# Side-chain replacements in a minibinder against a Thermococcus HEPN domain-containing protein

The starting design was a helical minibinder of 91 residues that laid its second and third helices against a largely helical face of the target, a HEPN domain-containing protein from Thermococcus. All structures and binding outcomes described here were predicted by computer from a modelled interface, and none was measured.

Target sequence (possibly one domain of the protein): MSYKEWLKKAEKDLILSRLSLSEGIYDYAAFHAQQCAEKALKAFLVWSSKPIKKTHDIGELIILCSQIDGEFMELFELDVDLLTAYAVEARYPTLHEPDREEAERAIELAEIALSFVKSKITSP

Starting design: MILEMLDELAKYEKYREAAEVFRSYYKSKYGTAENLTREQAKKFKKAMRRVAREMGLDDEDSELMKLIDEYIDNPSPELKEKIKKLLKKLR

Predicted structure:
């Protein structure tokens, strides 16, 4: 799968996260936000000719990207790695469900990740 | 100097990958800066803790991590020597 296909899938997840938010389905909004960031970071790895690991851990993906471009460490400063925890409810139902503010935050983090990756690919 | 401390960490296999990530980050963001501002140090320490957790080095109460945090805030030859001594003891 090309890096462009990974980016297209990331954008679709962002759309789904926003739709889920508008419908009040906050756990799925957070899930799709995490999926957006995961696919965006994988797109950067593919663009950089690196192998892809089967992982949902956003922090792990940030580290892999930062080994190529150290500026990716800024995503930790922006709390993008917290998306992993936000997505847990949809994968493994728990007592805690994200509220609207948490879902909105997750979408914001996904937008940061996607924009960051796009800027790196267009500005090597 | 923070880059010198990272070079010391890189001598040890356990910390080499993390040290290389931090060196790359430091150079990309701060270039040749010898000291960080308070805000820069806070952000750098935050990123370090997150990486340590992801690499299984997340003993945040460890003596080593506390000395590294202190060094980032106030680099000194004394703290550098404490870190070097502890690193030899650990590996």
């Amino acid at each position: 799968m090309s890096y462009k296909e990974w980016l297209k899938k990331a954008e679709k997840d962002l759309i789904l996260s926003r739709l889920s938010l508008s419908e009040g389905i906050y756990d799925y909004a957070a899930f799709h936000a995490q999926q957006c960031a995961e696919k965006a970071l994988k797109a950067f790895l593919v663009w950089s000719s690196k192998p892809i690991k089967k992982t949902h851990d956003i922090g792990e993906l940030i580290i892999l990207c930062s080994q190529i471009d150290g500026e990716f460490m800024e995503l930790f400063e922006l709390d993008v790695d917290l998306l992993t925890a936000y997505a847990v409810e949809a994968r493994y139902p728990t007592l805690h469900e994200p509220d609207r503010e948490e879902a909105e935050r997750a979408i914001e983090l996904a937008e940061i990740a996607l924009s960051f990756v796009k800027s790196k690919i267009t500005s090597p | 100097m923070i880059l010198e401390m990272l070079d010391e960490l890189a001598k040890y296999e356990k910390y080499r990958e993390a040290a290389e990530v931090f060196r790359s980050y430091y150079k990309s963001k701060y270039g040749t800066a010898e000291n960080l501002t308070r805000e820069q140090a806070k952000k750098f320490k935050k990123a370090m803790r997150r990486v340590a957790r992801e690499m299984g080095l997340d003993d945040e109460d460890s003596e080593l991590m506390k000395l590294i945090d202190e060094y980032i805030d106030n680099p000194s030859p004394e703290l550098k020597e404490k870190i070097k001594k502890l690193l030899k003891k650990l590996r």

Binder Val21, Phe22, Tyr25 and Val51 gathered around target Met73, and Val51 also reached target Ile63 and Phe76. Beside this nonpolar patch, binder Lys29, Lys46 and Arg50 formed salt bridges along an acidic stretch made up of target Glu77, Asp79 and Asp81. In each round, replacements were made in the best design so far, called the parent, and judged against it.

## Round 1: Ala47→Arg

Binder Ala47, in helix 3, only grazed target Met73 and Phe76. Its replacement with arginine was predicted to be strongly deleterious, and the starting design remained the parent. No reliable binding arrangement emerged, perhaps because a long, charged side chain could not fit against this nonpolar patch.

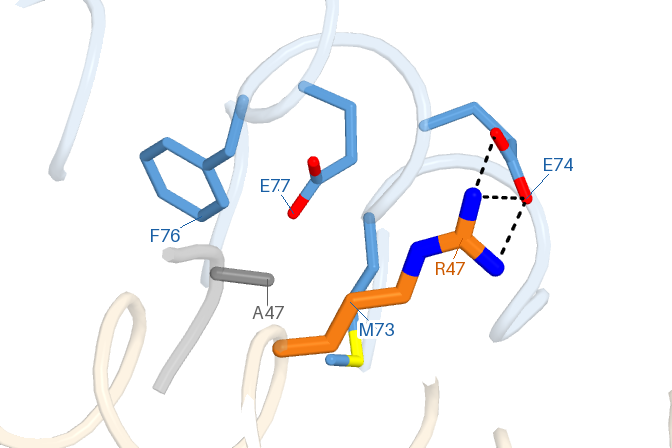
Ala47→Arg, with the old side chain in gray, the new one in orange, and target Met73, Glu74, Phe76 and Glu77 in blue. Each close-up shows one of several predicted models, with close polar atoms joined by dashes; only those that persist from model to model count as bonds in the text.

## Round 2: Ala47→Tyr

The same alanine, close to target Met73 and Phe76, was changed to tyrosine. This too was predicted to be strongly deleterious and was dropped. The binder again could not be placed with confidence. Since an uncharged ring fared as badly as arginine, bulk was the likely shared problem.

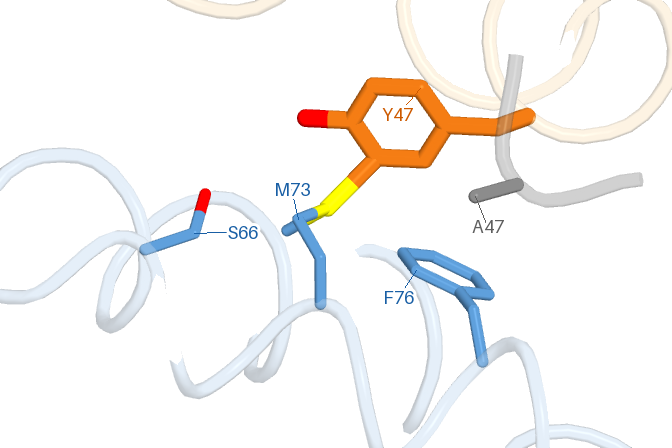
Ala47→Tyr beside target Ser66, Met73 and Phe76.

## Round 3: Tyr25→Phe

Binder Tyr25, in helix 2, rested on target Met73 and hydrogen-bonded to target Glu77. Replacing it with phenylalanine had a strongly deleterious predicted effect, so the parent stood. The modelled complex was too uncertain to interpret, but only the hydroxyl had been removed, which suggested that its bond to Glu77 helped to anchor the binder.

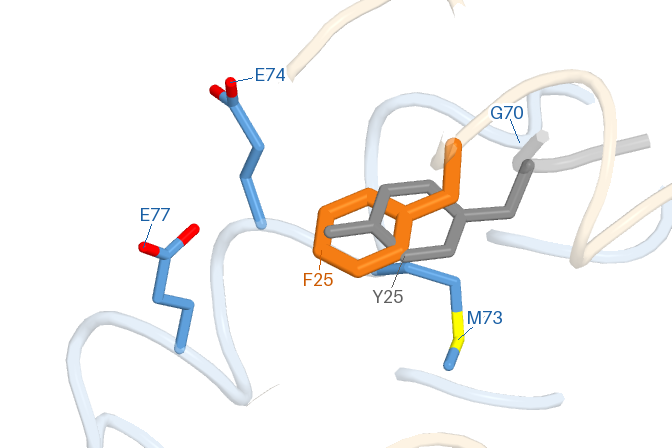
Tyr25→Phe with target Gly70, Met73, Glu74 and Glu77.

## Round 4: Lys29→His and Lys46→His

Histidine replaced binder Lys29 (helix 2), which paired with target Glu77, and binder Lys46 (helix 3), which bonded to the Glu77 backbone and paired with target Asp79. The combination was predicted to be strongly deleterious and was discarded. It gave no dependable docking geometry. Shorter and mostly uncharged, histidine probably could not sustain the salt bridges, although the two replacements were not tested separately.

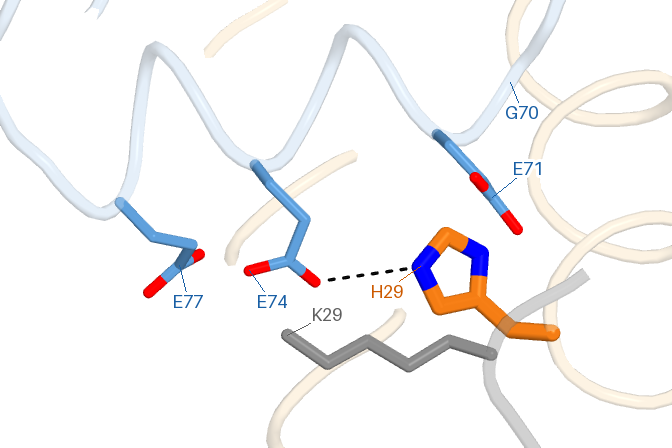
Lys29→His near target Gly70, Glu71, Glu74 and Glu77.

## Round 5: Val21→His and Tyr25→Val

Binder Val21 and Tyr25, both lying against target Met73, became histidine and valine, respectively. The prediction was strongly deleterious, leaving the parent unchanged. The binder found no well-defined position. Loss of the tyrosine could have sufficed, given round 3, so the effect of His21 remained unknown.

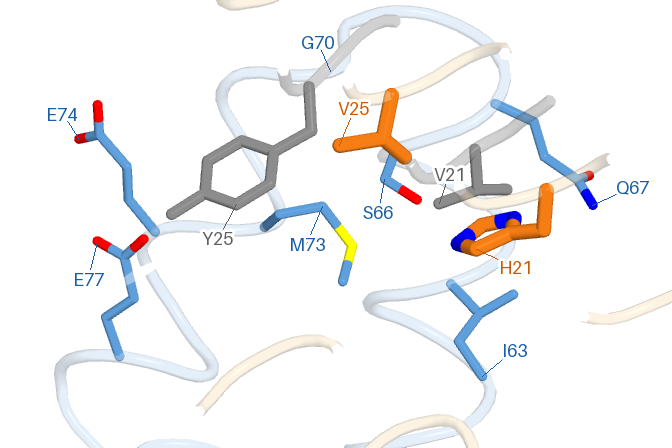
Val21→His and Tyr25→Val with target Ile63, Ser66, Gln67, Gly70, Met73, Glu74 and Glu77.

## Round 6: Lys43→Ala and Met55→Leu

In binder helix 3, alanine replaced Lys43, which leaned on target Glu77, and leucine replaced Met55, which contacted target Ile63. Together they were predicted to be neutral and were not retained. Ala43 made no lasting contact, and Leu55 only brushed Ile63, suggesting that both original contacts were peripheral.

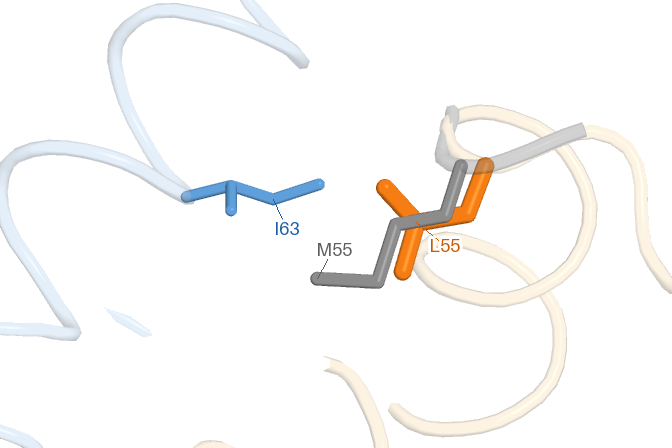
Met55→Leu next to target Ile63.

## Round 7: Glu17→Ser and Met55→Trp

Binder Glu17 (helix 2), hydrogen-bonded to target Gln67, became serine, while binder Met55, against target Ile63, became tryptophan. The predicted effect was neutral, and the parent was kept. Ser17 had no stable partner, Trp55 stayed on Ile63, and binder Val21 now reached Gln67. The hydrogen bond thus appeared dispensable, and position 55 seemed tolerant of size.

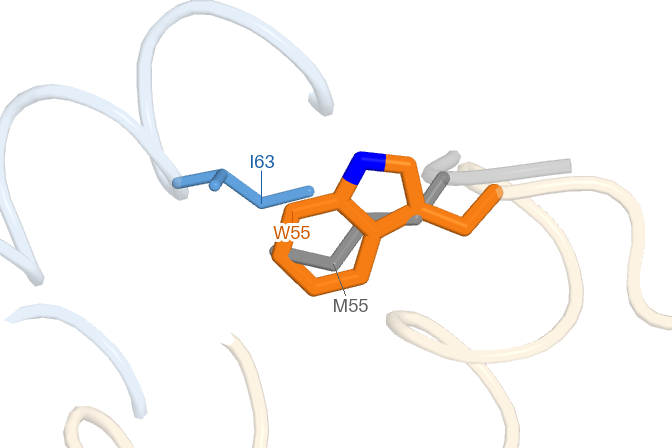
Met55→Trp next to target Ile63.

## Round 8: Val21→Ile and Met65→Ile

Isoleucine replaced both binder Val21, which touched target Met73, and binder Met65 (helix 4), which had no persistent target contact. The pair was predicted to be beneficial, and this design became the parent. Ile21 spanned target Ser66, Gln67 and Met73, while binder Tyr25 gained contact with target Gly70, Glu71 and Glu74. Binder Ile65 remained off the interface. The extra carbon at position 21 plausibly seated helix 2 more snugly, but neither replacement was tested alone.

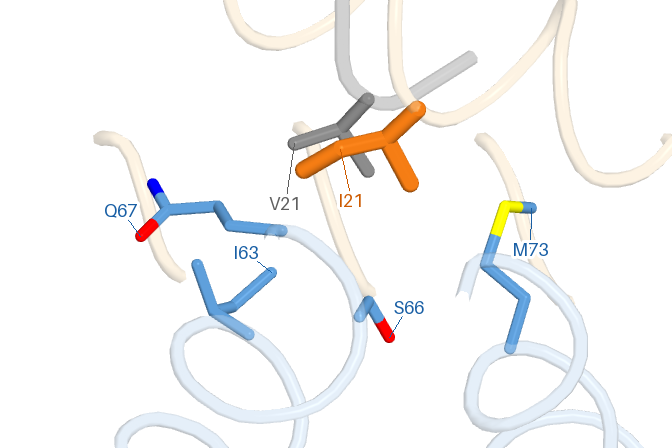
Val21→Ile among target Ile63, Ser66, Gln67 and Met73.

## Round 9: Ile21→Met and Ser28→Phe

Binder Ile21, on target Ser66, Gln67 and Met73, became methionine, and binder Ser28 (helix 2), hydrogen-bonded to target Glu71, became phenylalanine. These replacements were predicted to be deleterious and were rejected. Met21 touched target Ile63 instead, and Phe28 lay against Glu71 without a hydrogen bond. Binder Tyr25 lost target Gly70 and Glu71, although it and binder Lys29 gained polar interactions with target Glu74. Either replacement might have disturbed the fit of helix 2.

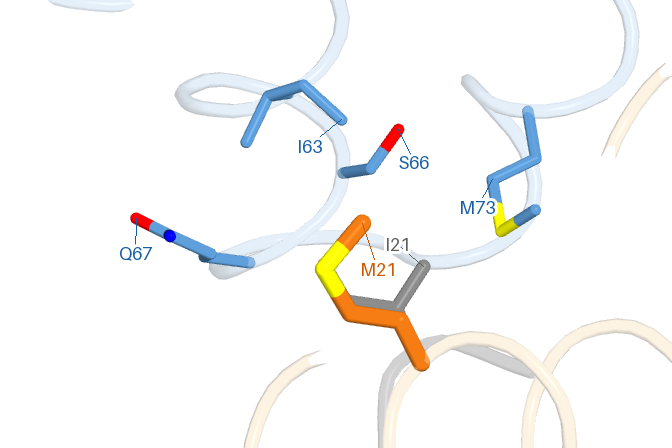
Ile21→Met among target Ile63, Ser66, Gln67 and Met73.

## Round 10: Glu54→Leu

Binder Glu54, in helix 3, contacted target Gly59, Ile63 and Phe76 and hydrogen-bonded to the backbone of target Glu60, while lying near the like charge of target Asp57. Leucine here was predicted to be deleterious and was not adopted. It preserved the packing and removed the repulsion, but gave up the hydrogen bond. Across the interface, binder Ile21 lost target Ser66, and binder Tyr25 and Ser28 lost target Glu71. A wholly nonpolar side chain may have been ill suited to the acidic edge around Asp57.

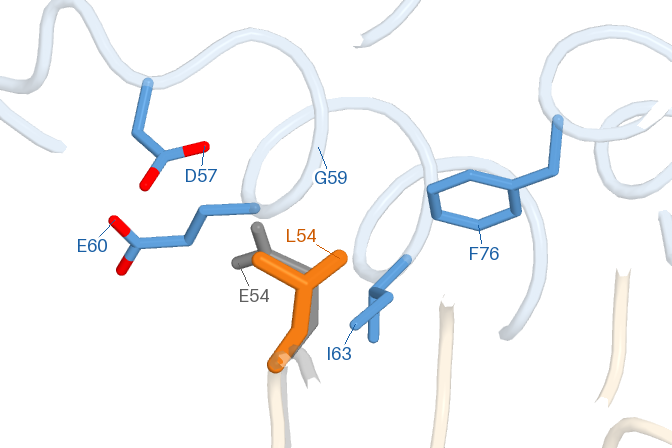
Glu54→Leu with target Asp57, Gly59, Glu60, Ile63 and Phe76.

## Round 11: Arg50→Lys and Glu54→His

Lysine replaced binder Arg50 (helix 3), which rested on target Phe76 and formed salt bridges with target Asp79 and Asp81. Histidine replaced binder Glu54, beside target Asp57, Gly59, Glu60, Ile63 and Phe76. The result was predicted to be beneficial, and both were carried forward. Lys50 kept the salt bridges and added a hydrogen bond to the Phe76 backbone, while His54 still lay on Gly59, Ile63 and Phe76. The gain could have come from the new bond, from relieving repulsion with a residue that was still polar, or from both.

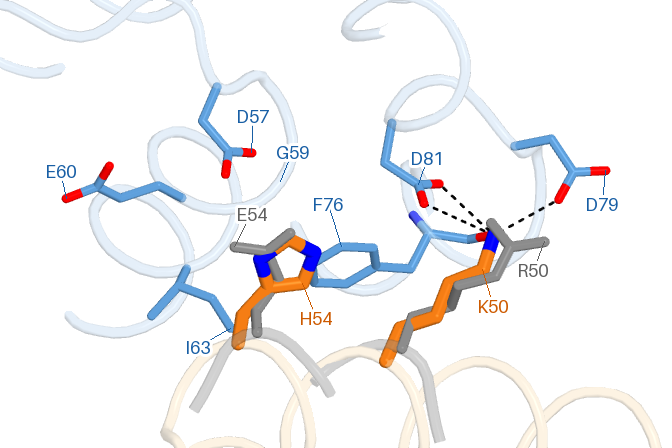
Arg50→Lys and Glu54→His with target Asp57, Gly59, Glu60, Ile63, Phe76, Asp79 and Asp81.

## Round 12: Asn35→Glu and Val51→Leu

Binder Asn35, a loop residue without a regular target contact, became glutamate, and binder Val51 (helix 3), on target Ile63, Met73 and Phe76, became leucine. The prediction was neutral, so the parent stayed. Glu35 did not engage the target, and Leu51 kept Ile63 and Met73 but lost Phe76. Contacts gained by binder Glu17 with target Gln67, and by binder Lys46 with target Glu77, may have compensated.

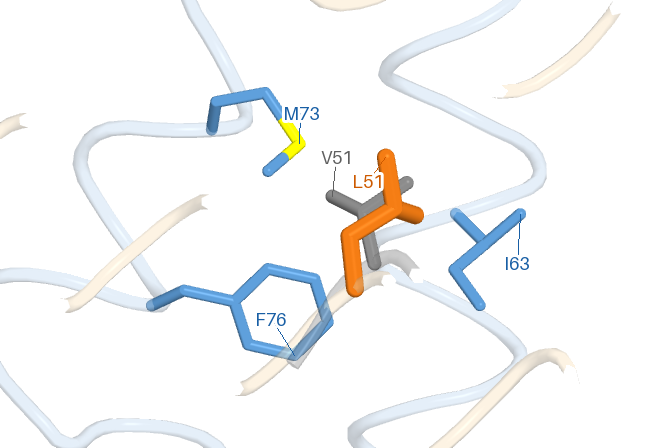
Val51→Leu facing target Ile63, Met73 and Phe76.

## Round 13: Tyr25→Trp

Binder Tyr25 now lay across target Gly70, Glu71, Met73, Glu74 and Glu77, hydrogen-bonding to Glu77. Its replacement with tryptophan was predicted to be deleterious, and tyrosine was retained. Trp25 touched only Gly70 and Met73, and binder Val51 lost target Ile63. The larger ring apparently could not reproduce the fit of tyrosine among the glutamates.

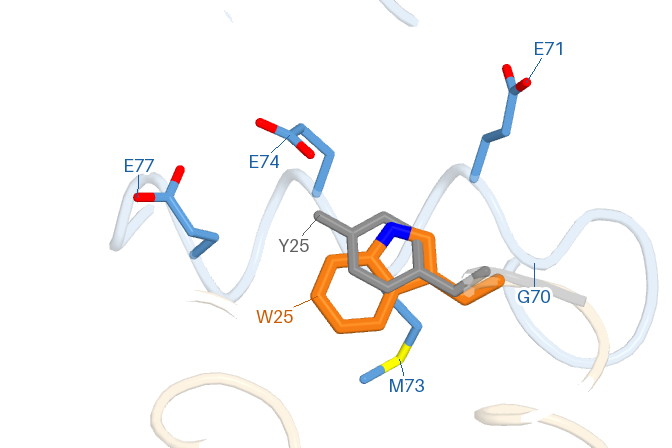
Tyr25→Trp with target Gly70, Glu71, Met73, Glu74 and Glu77.

## Round 14: Val51→Leu

Binder Val51, against target Ile63, Met73 and Phe76, was changed to leucine on its own. This was predicted to be neutral and was not kept. The contacts shifted just as in round 12, implying that the loop replacement had contributed little and that either aliphatic residue could serve here.

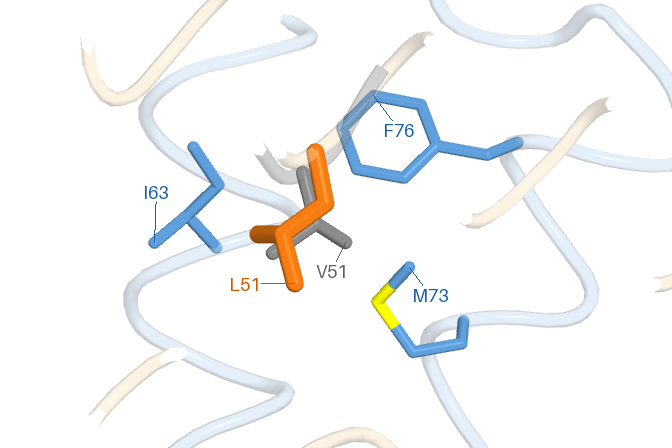
Val51→Leu beside target Ile63, Met73 and Phe76.

## Round 15: Ala47→Gly

Glycine replaced binder Ala47, which made only glancing contact with target Met73, Phe76 and Glu77. The change was predicted to be beneficial and entered the parent. Gly47 itself still made little contact, but binder Phe44 and Met48 now reached Met73. Although glycine usually destabilizes a helix, removing the methyl group probably let helix 3 approach more closely, consistent with the poor results for arginine and tyrosine.

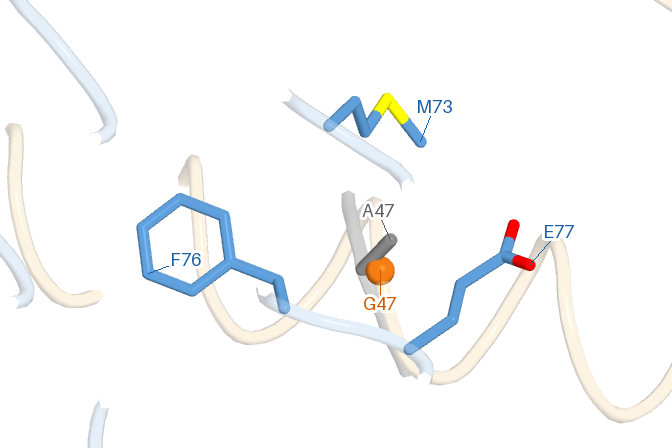
Ala47→Gly opposite target Met73, Phe76 and Glu77.

## Round 16: Ile21→Tyr and Gly47→Leu

Binder Ile21, on target Ser66, Gln67 and Met73, became tyrosine, and binder Gly47, skimming target Met73, Phe76 and Glu77, became leucine. A strongly deleterious effect was predicted, and the pair was discarded. Tyr21 added contact with target Ile63 and a hydrogen bond to Ser66, and Leu47 pressed on the residues that glycine had skimmed. However, binder Phe22 lost Met73, and binder Tyr25 lost target Glu71 and Glu74. Bulk at one or both positions probably levered the binder out of its seat despite these local gains.

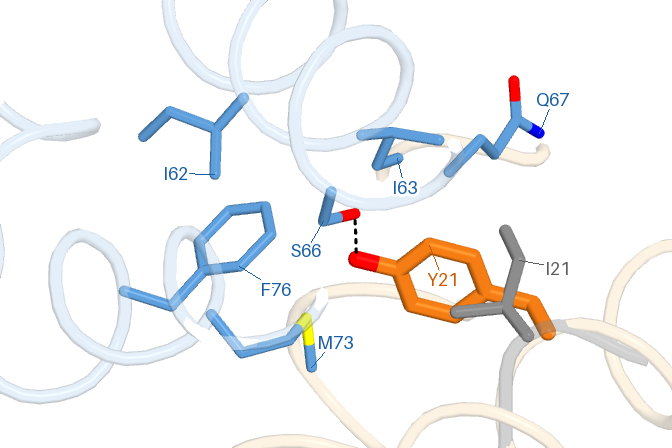
Ile21→Tyr, with the old binder superposed on the new pose, near target Ile62, Ile63, Ser66, Gln67, Met73 and Phe76.

## Round 17: His54→Thr

Threonine replaced binder His54, which contacted target Gly59, Ile63 and Phe76. The replacement was predicted to be neutral, and histidine stayed. Thr54 retained Gly59 and Ile63 but not Phe76, suggesting that a small polar residue sufficed without a ring.

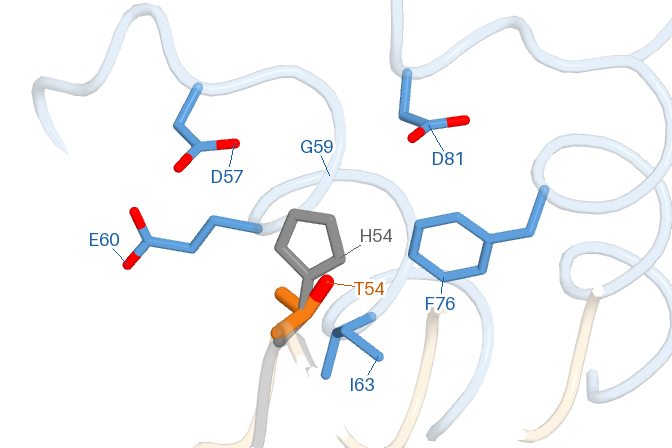
His54→Thr with target Asp57, Gly59, Glu60, Ile63, Phe76 and Asp81.

## Round 18: Tyr25→Trp and His54→Thr

Tryptophan replaced binder Tyr25, which covered target Gly70, Glu71, Met73 and Glu74 and bonded to target Glu77, while threonine replaced binder His54, on target Gly59, Ile63 and Phe76. The combination was predicted to be deleterious and was rejected. Trp25 kept only Met73, and Thr54 touched target Gly59, Glu60 and Ile63. Binder Phe22 lost Met73, and binder Ser28 lost Glu71. Given rounds 13 and 17, tryptophan was the likely cause.

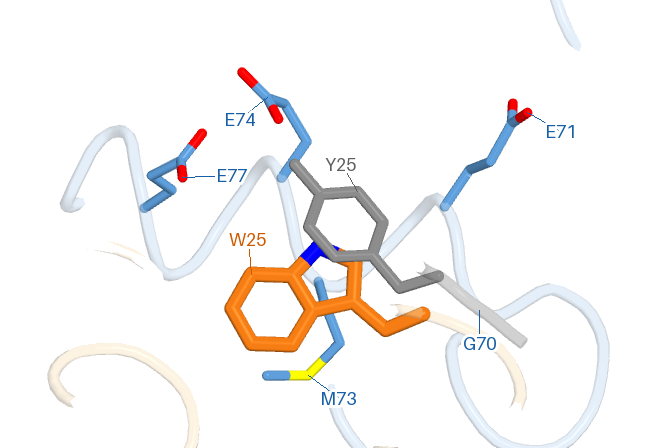
Tyr25→Trp near target Gly70, Glu71, Met73, Glu74 and Glu77.

## The design with Val21→Ile, Ala47→Gly, Arg50→Lys, Glu54→His and Met65→Ile

The best design overall came from round 15. It was predicted to bind far better than the starting design, and its interface was modelled with confidence.

Final design: MILEMLDELAKYEKYREAAEIFRSYYKSKYGTAENLTREQAKKFKKGMRKVARHMGLDDEDSELIKLIDEYIDNPSPELKEKIKKLLKKLR

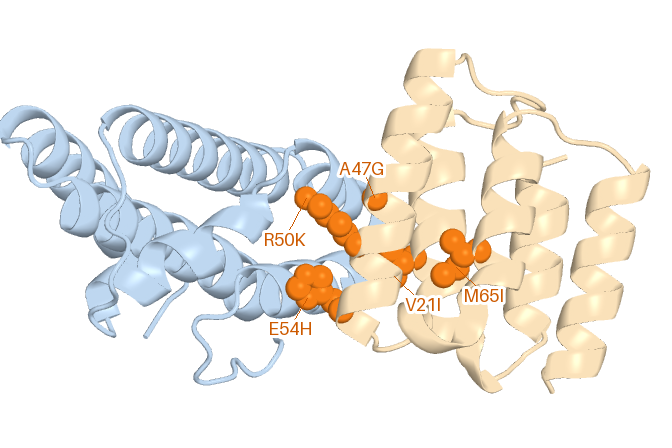
The whole final complex, with the target in pale blue, the binder in pale orange, and side chains that differ from the start as orange spheres.

The predictions favored a binder that closely enclosed target Met73 with Ile21, Phe22, Tyr25, Phe44, Met48 and Val51. Binder position 25 called for tyrosine, whose hydroxyl reached target Glu77, and position 47 did best with glycine. Branched aliphatic residues suited positions 21 and 51, with isoleucine at the former and valine or leucine at the latter.

Around this core, the favored design met target Glu74, Glu77, Asp79 and Asp81 with positive charge from binder Lys29, Lys46, Lys50 and Arg53, while binder Ser28 hydrogen-bonded to target Glu71. A polar, largely uncharged residue such as histidine or threonine suited binder position 54, and positions 17, 35, 43 and 55 appeared permissive. The predictions argued against bulk at position 47, replacing Tyr25, and leucine at position 54. Less certainly, because they were tested only in pairs, they also disfavored histidine at positions 29 and 46, phenylalanine at position 28, and histidine, methionine or tyrosine at position 21.